Designing a minibinder against the acyltransferase YncA

Our target is the L-amino acid N-acyltransferase YncA from Halobacteria.

Target sequence: MSAQRDRSDRTTTEGKRSESSGSACGGWDSGRCVGTPVCPPRCPRFLDKEGRRWTLRPAAENDLEALLEMYDAFGPADRAQGVPPIGARRQREWIELLFEEGWNVVAEAEDGRLLGHAVYTPMDVPDPELAVFVHPEYRGRGLGTELCRHVIATAAERGRERLVLHVETHNRAAITVYRRLGFVTEAREVDLRMALELNEPIATDVRRPPAARER

Starting binder sequence: FKKFKKMSEEELAKLLSSSEDPHKLVRMIFRAVFNSDDDDDDDDDSDDNKKLARRLYKVLKKVQKAKR

This is the structural model for those sequences.
Amino acid sequence: MSAQRDRSDRTTTEGKRSESSGSACGGWDSGRCVGTPVCPPRCPRFLDKEGRRWTLRPAAENDLEALLEMYDAFGPADRAQGVPPIGARRQREWIELLFEEGWNVVAEAEDGRLLGHAVYTPMDVPDPELAVFVHPEYRGRGLGTELCRHVIATAAERGRERLVLHVETHNRAAITVYRRLGFVTEAREVDLRMALELNEPIATDVRRPPAARER
Amino acid sequence: FKKFKKMSEEELAKLLSSSEDPHKLVRMIFRAVFNSDDDDDDDDDSDDNKKLARRLYKVLKKVQKAKR
């Protein structure tokens, strides 16, 4: 009942892509978009608060260099618990490991730069760990929240049971985002451990096409 | 930190199984491995760090699946 992408449309919409173009993908004019049979768990098109266009999509192996450019902008204040690691060589090794062991999503700007990255790892366990990174100069636009929604959508679609994360207690902006998404604090030590059960309504809501979303 | 490179999968599994938060422990070990060494002396051994990381994820997968 929570799987809105799997409502009766998955069985009735096969093979009719061109004929159902009355509700066809409008691209960036998504006010009437009810999805298509080939859409990913969450629409990749994101308009931020200022009207800028972003494509949030699964990472591919050829995204490695663009991610290294993004992480080069991270300074000491942007690192937590040693990640991203310092230096391009270690960052490459770390990203390669994330591509191997996790499911990764990137936020692509109109000019092709990657300015956000999120991942859940390991991808084949019931309660993987979420991590989210946004280019420091592009925070405050909703990218971090939207990256989280994409991870939630795919993790739920692929049958994960929970997402777990760790966040420093002083990172109030991130904590606010996670609480708004329904994450609940489970432990308080040096860091907060927070979790989201993927049978909660938010996991279905993030998979709804743009016209069906609530606020 | 070099001690973790020499641990067997069985030893790592026992360590991770006794932890209340094995993701945090794995992250702490990664930090020690990826950020503790000088670049100068260990450039040849960067593949060993990747091997350790893969072993840790392999063991973590086993530990988390066994708890279910």

All the structures and effects described here are a model's predictions, plausible but never measured.

1. We begin with Gln64Met, in the binder's third helix, where glutamine rests against target Val125. The variant is predicted to bind better and becomes the incumbent, the design we build on. Methionine keeps that contact and reaches target Asp127, while binder Lys24 settles against target His166. A flexible, nonpolar side chain probably suits the valine surface better than an amide does.

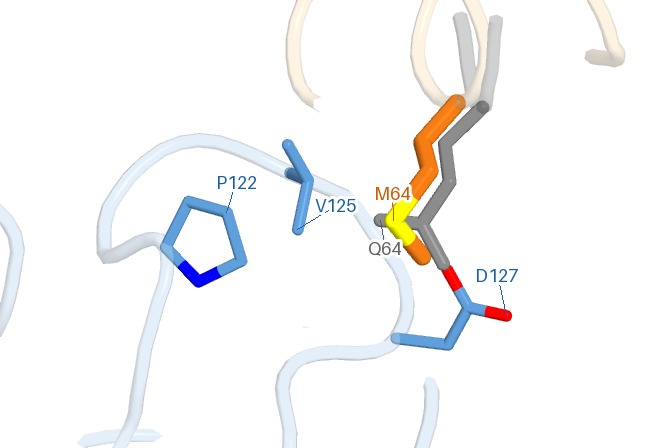
Gln64Met, with the old side chain in gray, the new one in orange, and target Pro122, Val125 and Asp127 in blue. Each close-up shows one of several predicted models, with close polar atoms joined by dashes; some don't hold up in repeat predictions, and the text doesn't count them.

2. Tyr57Phe removes the hydroxyl from a third-helix ring that lies against target Leu97, Glu101, Thr121 and Pro122. The mutation is predicted to be tolerated, but without a gain we keep the incumbent. Phenylalanine touches the same residues, which suggests that the hydroxyl contributes little.

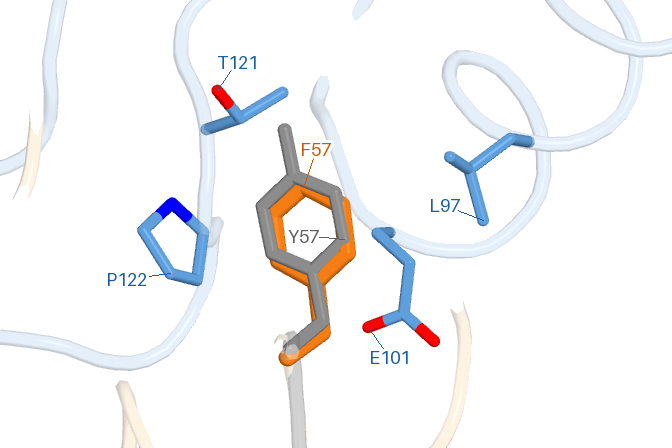
Tyr57Phe beside target Leu97, Glu101, Thr121 and Pro122.

3. Further along that helix, Lys65Arg replaces a lysine leaning on target Asp124. Predicted binding is unchanged, and lysine stays. Arginine only grazes the aspartate, so opposite charges can sit near each other without forming a salt bridge.

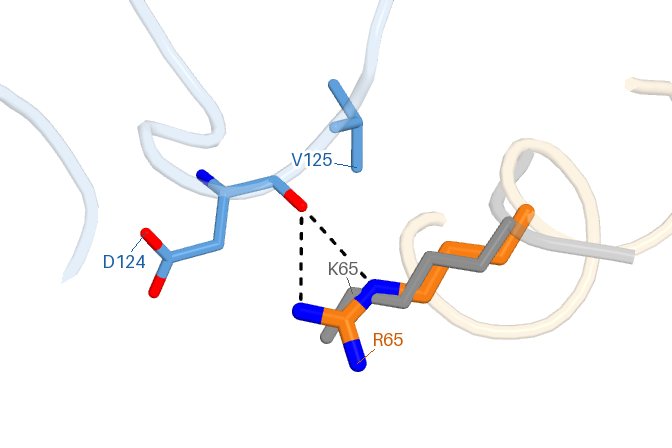
Lys65Arg near target Asp124 and Val125.

4. Glu20Lys reverses the charge of a loop residue that just brushes target Arg193. This is predicted to make no real difference, and the incumbent stands. Lysine's contact is equally faint, and binder Arg68 slips off target Pro126. Position 20 seems too peripheral for its charge to matter much.

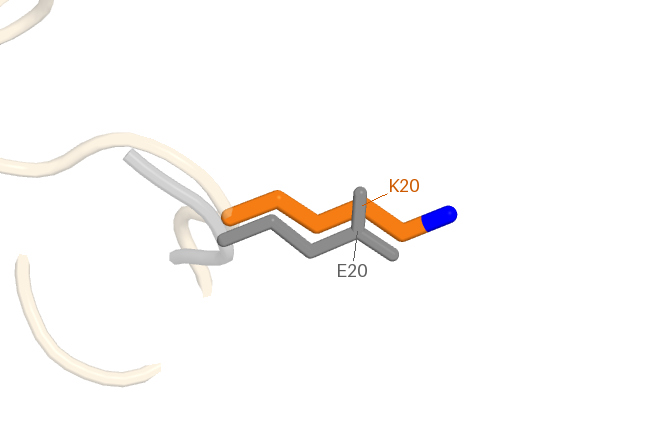
Glu20Lys, with no target residue close enough to show.

5. In the third helix, Ser46Arg replaces a serine hydrogen-bonded to target Glu93. The variant is predicted to bind about as well as the incumbent, which we retain. Arginine forms a salt bridge with Glu93 but also presses against the positive target Arg89, so attraction and repulsion may cancel.

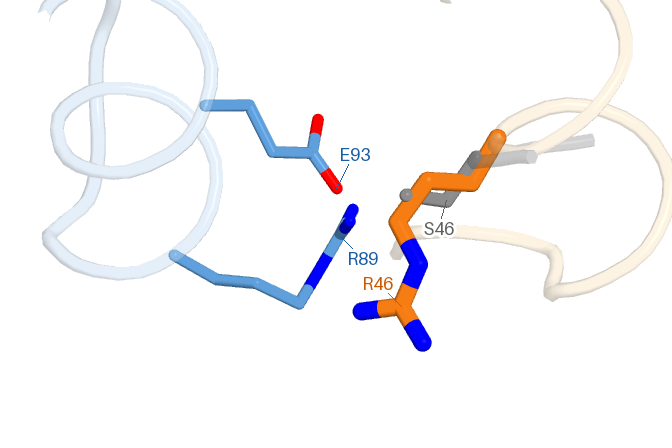
Ser46Arg with target Arg89 and Glu93.

6. Arg27Met takes us to the second helix, where arginine hydrogen-bonds to target Gln81 and pairs with target Glu129. The swap is predicted to be tolerated, though it is not adopted. Methionine merely skims target Val83 and Glu129, while binder Arg31 picks up contact with Gln81. Perhaps the original polar bonds barely repay the cost of shedding water.

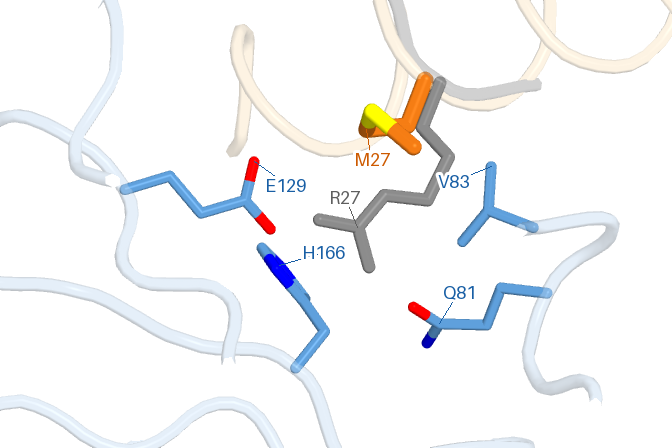
Arg27Met among target Gln81, Val83, Glu129 and His166.

7. Arg27Asn+Tyr57Ile changes that same arginine together with the ring lying on target Leu97, Glu101, Thr121 and Pro122. Predicted binding holds level, so neither is kept. Asparagine hydrogen-bonds to target Glu129, and isoleucine retains the ring's partners except Thr121. Binder Phe34 also gains contact with target Pro85 and Trp94. Position 57 apparently can do without an aromatic ring, although these shifts could be compensating.

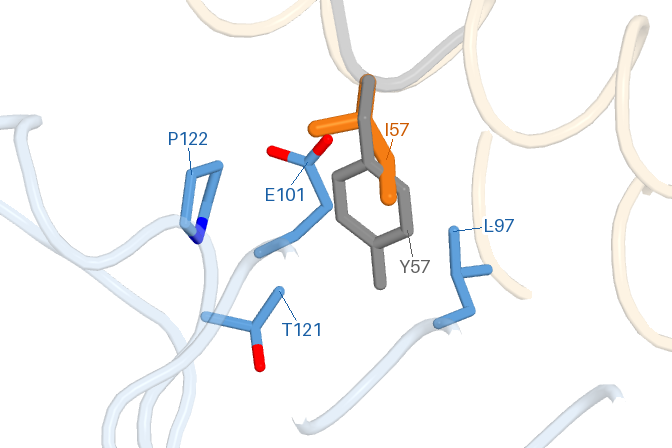
Tyr57Ile against target Leu97, Glu101, Thr121 and Pro122.

8. At the binder's C terminus, Arg68Lys alters a residue resting on target Pro126. The predicted effect is neutral, and arginine remains. Lysine keeps the proline contact and adds a salt bridge to target Glu161, but an ion pair on a presumably mobile chain end may be worth little.

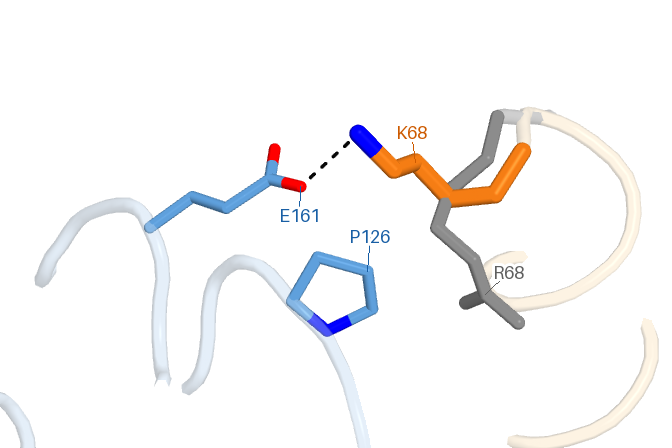
Arg68Lys next to target Pro126 and Glu161.

9. Asp39Tyr puts an aromatic ring at a loop position with no lasting target contact. It is predicted to bind neither better nor worse, and we leave it behind. Tyrosine finds no partner either, which probably explains the result, even though binder Phe34 gains contact with target Trp94.

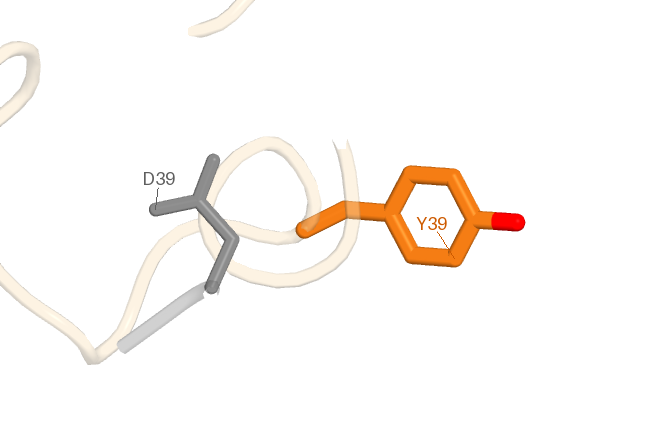
Asp39Tyr, with the old binder overlaid on the new pose and no target residue near enough to draw.

10. Now consider His23Arg+Asp42Gln+Lys50Arg. In the second helix, His23 hydrogen-bonds to the backbone of target Asp127 and nestles against Pro128 and Glu129. Loop residue Asp42 makes a backbone hydrogen bond with target Arg89, and third-helix Lys50 touches target Glu93 and pairs with Glu96. The combination is predicted to be severely damaging and is discarded. The binder can no longer be placed reliably, so we have no new contacts to read. Arginine may be too long for the histidine's niche, but any of these mutations could be responsible.

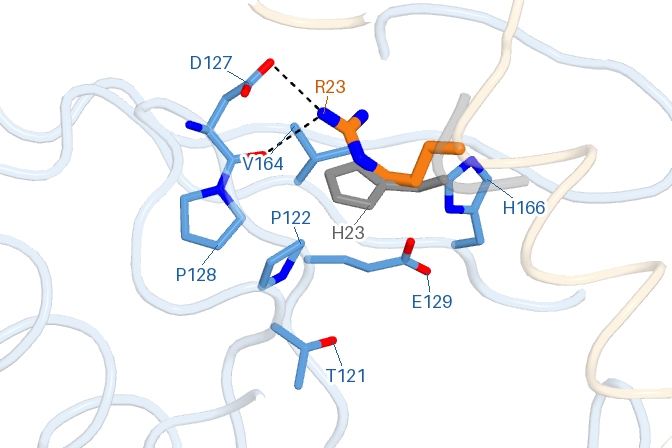
His23Arg amid target residues including Asp127, Pro128, Glu129 and His166.

11. Lys61Arg changes a third-helix lysine that forms a salt bridge with target Glu101 and lies along Pro122 and Val125. The mutation is predicted to be advantageous, giving us a new incumbent. Arginine preserves those contacts and adds a salt bridge to target Asp124. Its broad guanidinium group seems able to serve both acids at once.

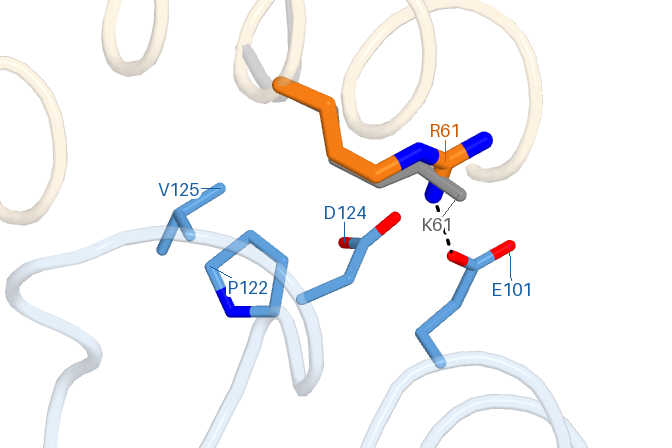
Lys61Arg with target Glu101, Pro122, Asp124 and Val125.

12. His23Asn+Asn35Asp replaces the histidine bonded to target Asp127, along with a second-helix asparagine that lightly touches target Gly82, Pro85, Ile86 and Arg90. This variant is predicted to bind worse and is dropped. Asn23 touches target Glu129 but loses the backbone bond and Pro128, while Asp35 pairs with target Arg79. Both variants lacking His23 suffer, which points toward the histidine, though neither isolates it.

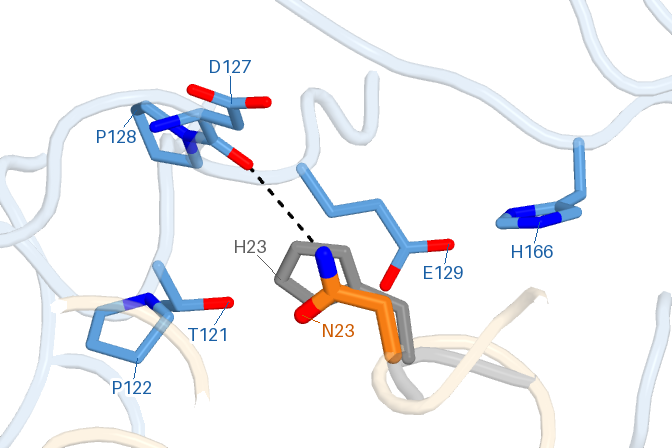
His23Asn near target residues including Asp127, Pro128 and Glu129.

13. Lys67Arg sits at the end of the third helix, where lysine has no stable target partner. Predicted binding does not move, and neither does the incumbent. Arginine also stays unengaged, so this exchange seems to help only where suitable partners are within reach.

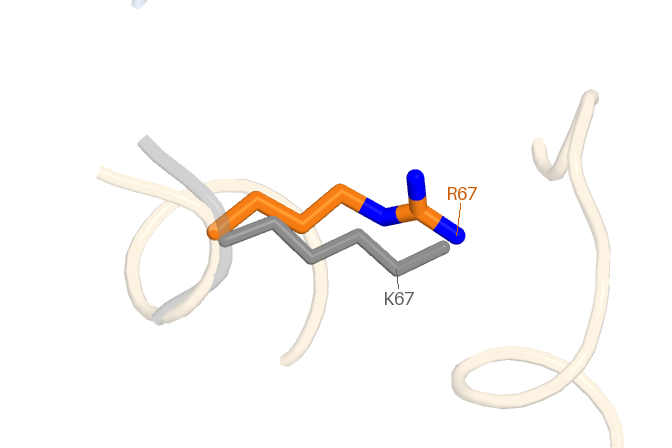
Lys67Arg, with no target residue in drawing range.

14. With Arg68His we return to the terminal arginine, which in this incumbent only brushes target Glu161. Histidine is predicted to be tolerated and is not carried forward. It rests on target Pro126 and hydrogen-bonds to Glu161, yet, as with lysine, extra contacts at this tip appear to add little.

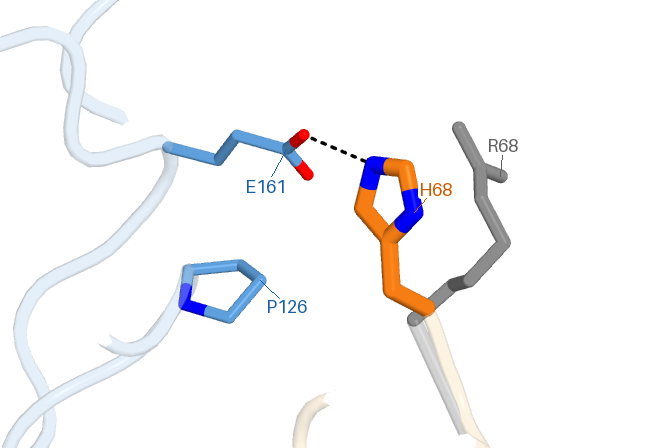
Arg68His beside target Pro126 and Glu161.

15. Arg27Ala+Phe34Tyr alters the second helix. Here Arg27 hydrogen-bonds to target Gln81 and His166 and pairs with Glu129, while Phe34 makes a backbone hydrogen bond with target Arg90. The pair is predicted to bind much as before, so the incumbent holds. Alanine has no steady contacts, and tyrosine keeps the backbone bond. Arg27 again looks dispensable, which its many contacts would not lead us to expect.

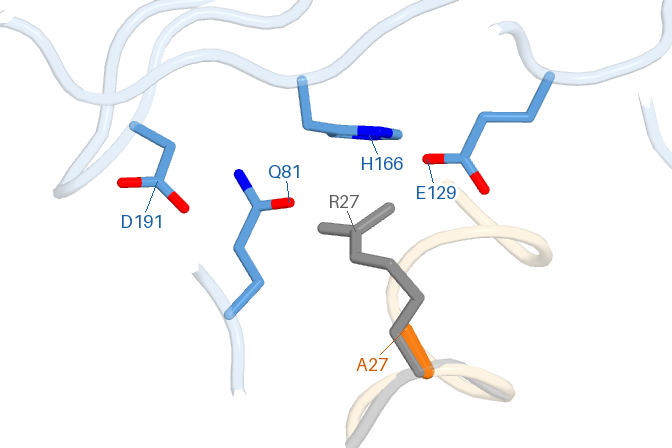
Arg27Ala with target Gln81, Glu129, His166 and Asp191.

16. In Ser18Gly+Arg31Met+Asp39Gly, the first-helix serine has no target partner, the second-helix arginine lies against target Gln81 and Gly82, and the loop aspartate now pairs with target Arg90. Together they are predicted to be neutral, and we keep the incumbent. Methionine covers the same residues as arginine, neither glycine engages the target, and binder Phe34 loses its bond to Arg90. Small gains and losses could be hiding one another.

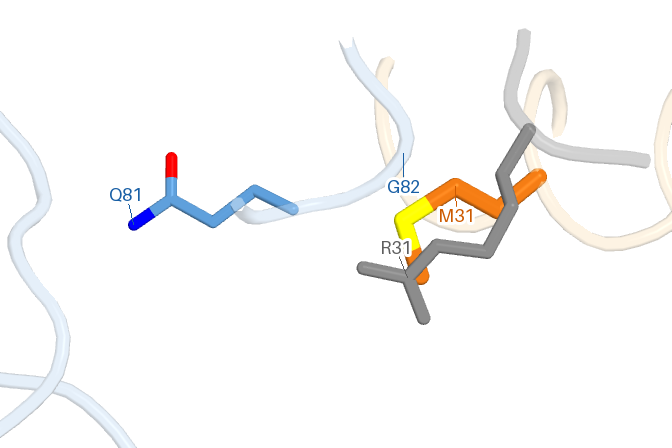
Arg31Met against target Gln81 and Gly82.

17. Lys3Asp+Arg31Met+Ala53Phe combines the same mutation over target Gln81 and Gly82 with changes to an unengaged loop lysine and a third-helix alanine touching target Leu97. This set is predicted to bind better and becomes the incumbent. Asp3 makes no contact, Met31 and Phe53 keep their predecessors' partners, and binder Tyr57 loses target Thr121. The contacts do not explain the gain. Phenylalanine may cover the leucine more fully, but we cannot credit it alone.

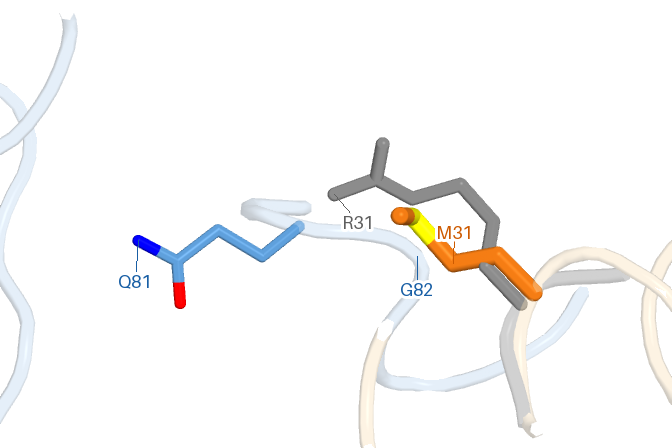
Arg31Met in this combination, with target Gln81 and Gly82.

18. Phe30Val+Phe34Leu exchanges two second-helix rings for smaller aliphatic groups. Phe30 lies against target Val83, Pro85 and Trp94, and Phe34 touches target Arg90 and shares a backbone hydrogen bond with it. The pair is predicted to be advantageous, and we adopt it. Val30 meets target Leu97, while Leu34 keeps the backbone bond and contacts target Glu93 and Trp94. Binder Met31 leaves target Gln81 and takes over Phe30's former partners. The smaller residues may allow a snugger fit, outweighing the hydrogen bonds lost by binder Arg27 and Ser46.

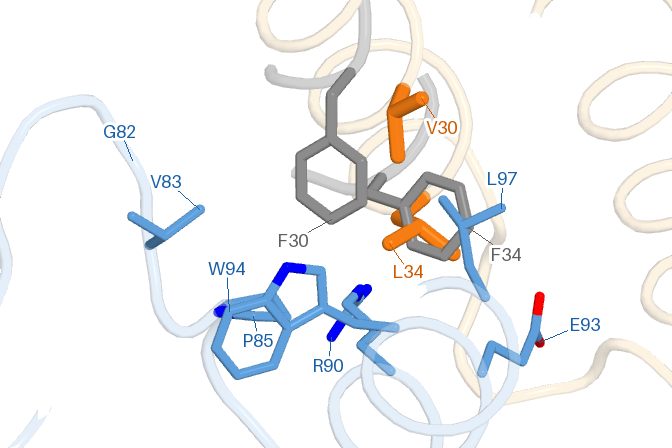
Phe30Val+Phe34Leu with target Gly82, Val83, Pro85, Arg90, Glu93, Trp94 and Leu97.

That variant is our best overall, carrying Lys3Asp+Phe30Val+Arg31Met+Phe34Leu+Ala53Phe+Lys61Arg+Gln64Met. It is predicted to bind far better than the starting design, and its interface is modelled with confidence.

Final binder sequence: FKDFKKMSEEELAKLLSSSEDPHKLVRMIVMAVLNSDDDDDDDDDSDDNKKLFRRLYKVLRKVMKAKR

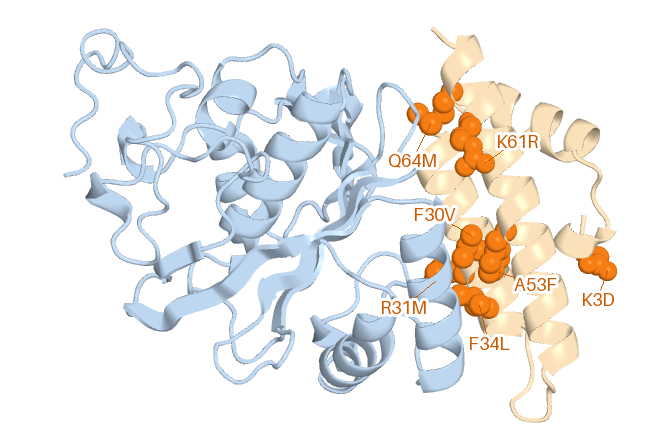
The whole final complex, with the target pale blue, the binder pale orange and the mutated side chains as orange spheres.

So what does this target want? The predictions favor a nonpolar binder face over target Val83, Pro85, Trp94 and Leu97, supplied jointly by binder Val30, Met31, Leu34 and Phe53. Next to it, binder position 57 accepts tyrosine, phenylalanine or, in combination, isoleucine. The clearest individual preferences are arginine at 61, spanning target Glu101 and Asp124, and methionine at 64, against target Val125. Binder Asp21, Lys24, Lys50 and Arg54 add salt bridges whose separate worth is untested.

The predictions also favor keeping binder His23 and its bond to the target backbone, and avoiding the combinations that replace it with arginine or asparagine. They offer little reward for adding polar contacts at binder positions 46 and 68, or for changing 20, 27, 39, 65 and 67. At binder positions 30 and 34, with Met31 alongside, they prefer modest aliphatic side chains to bulky rings.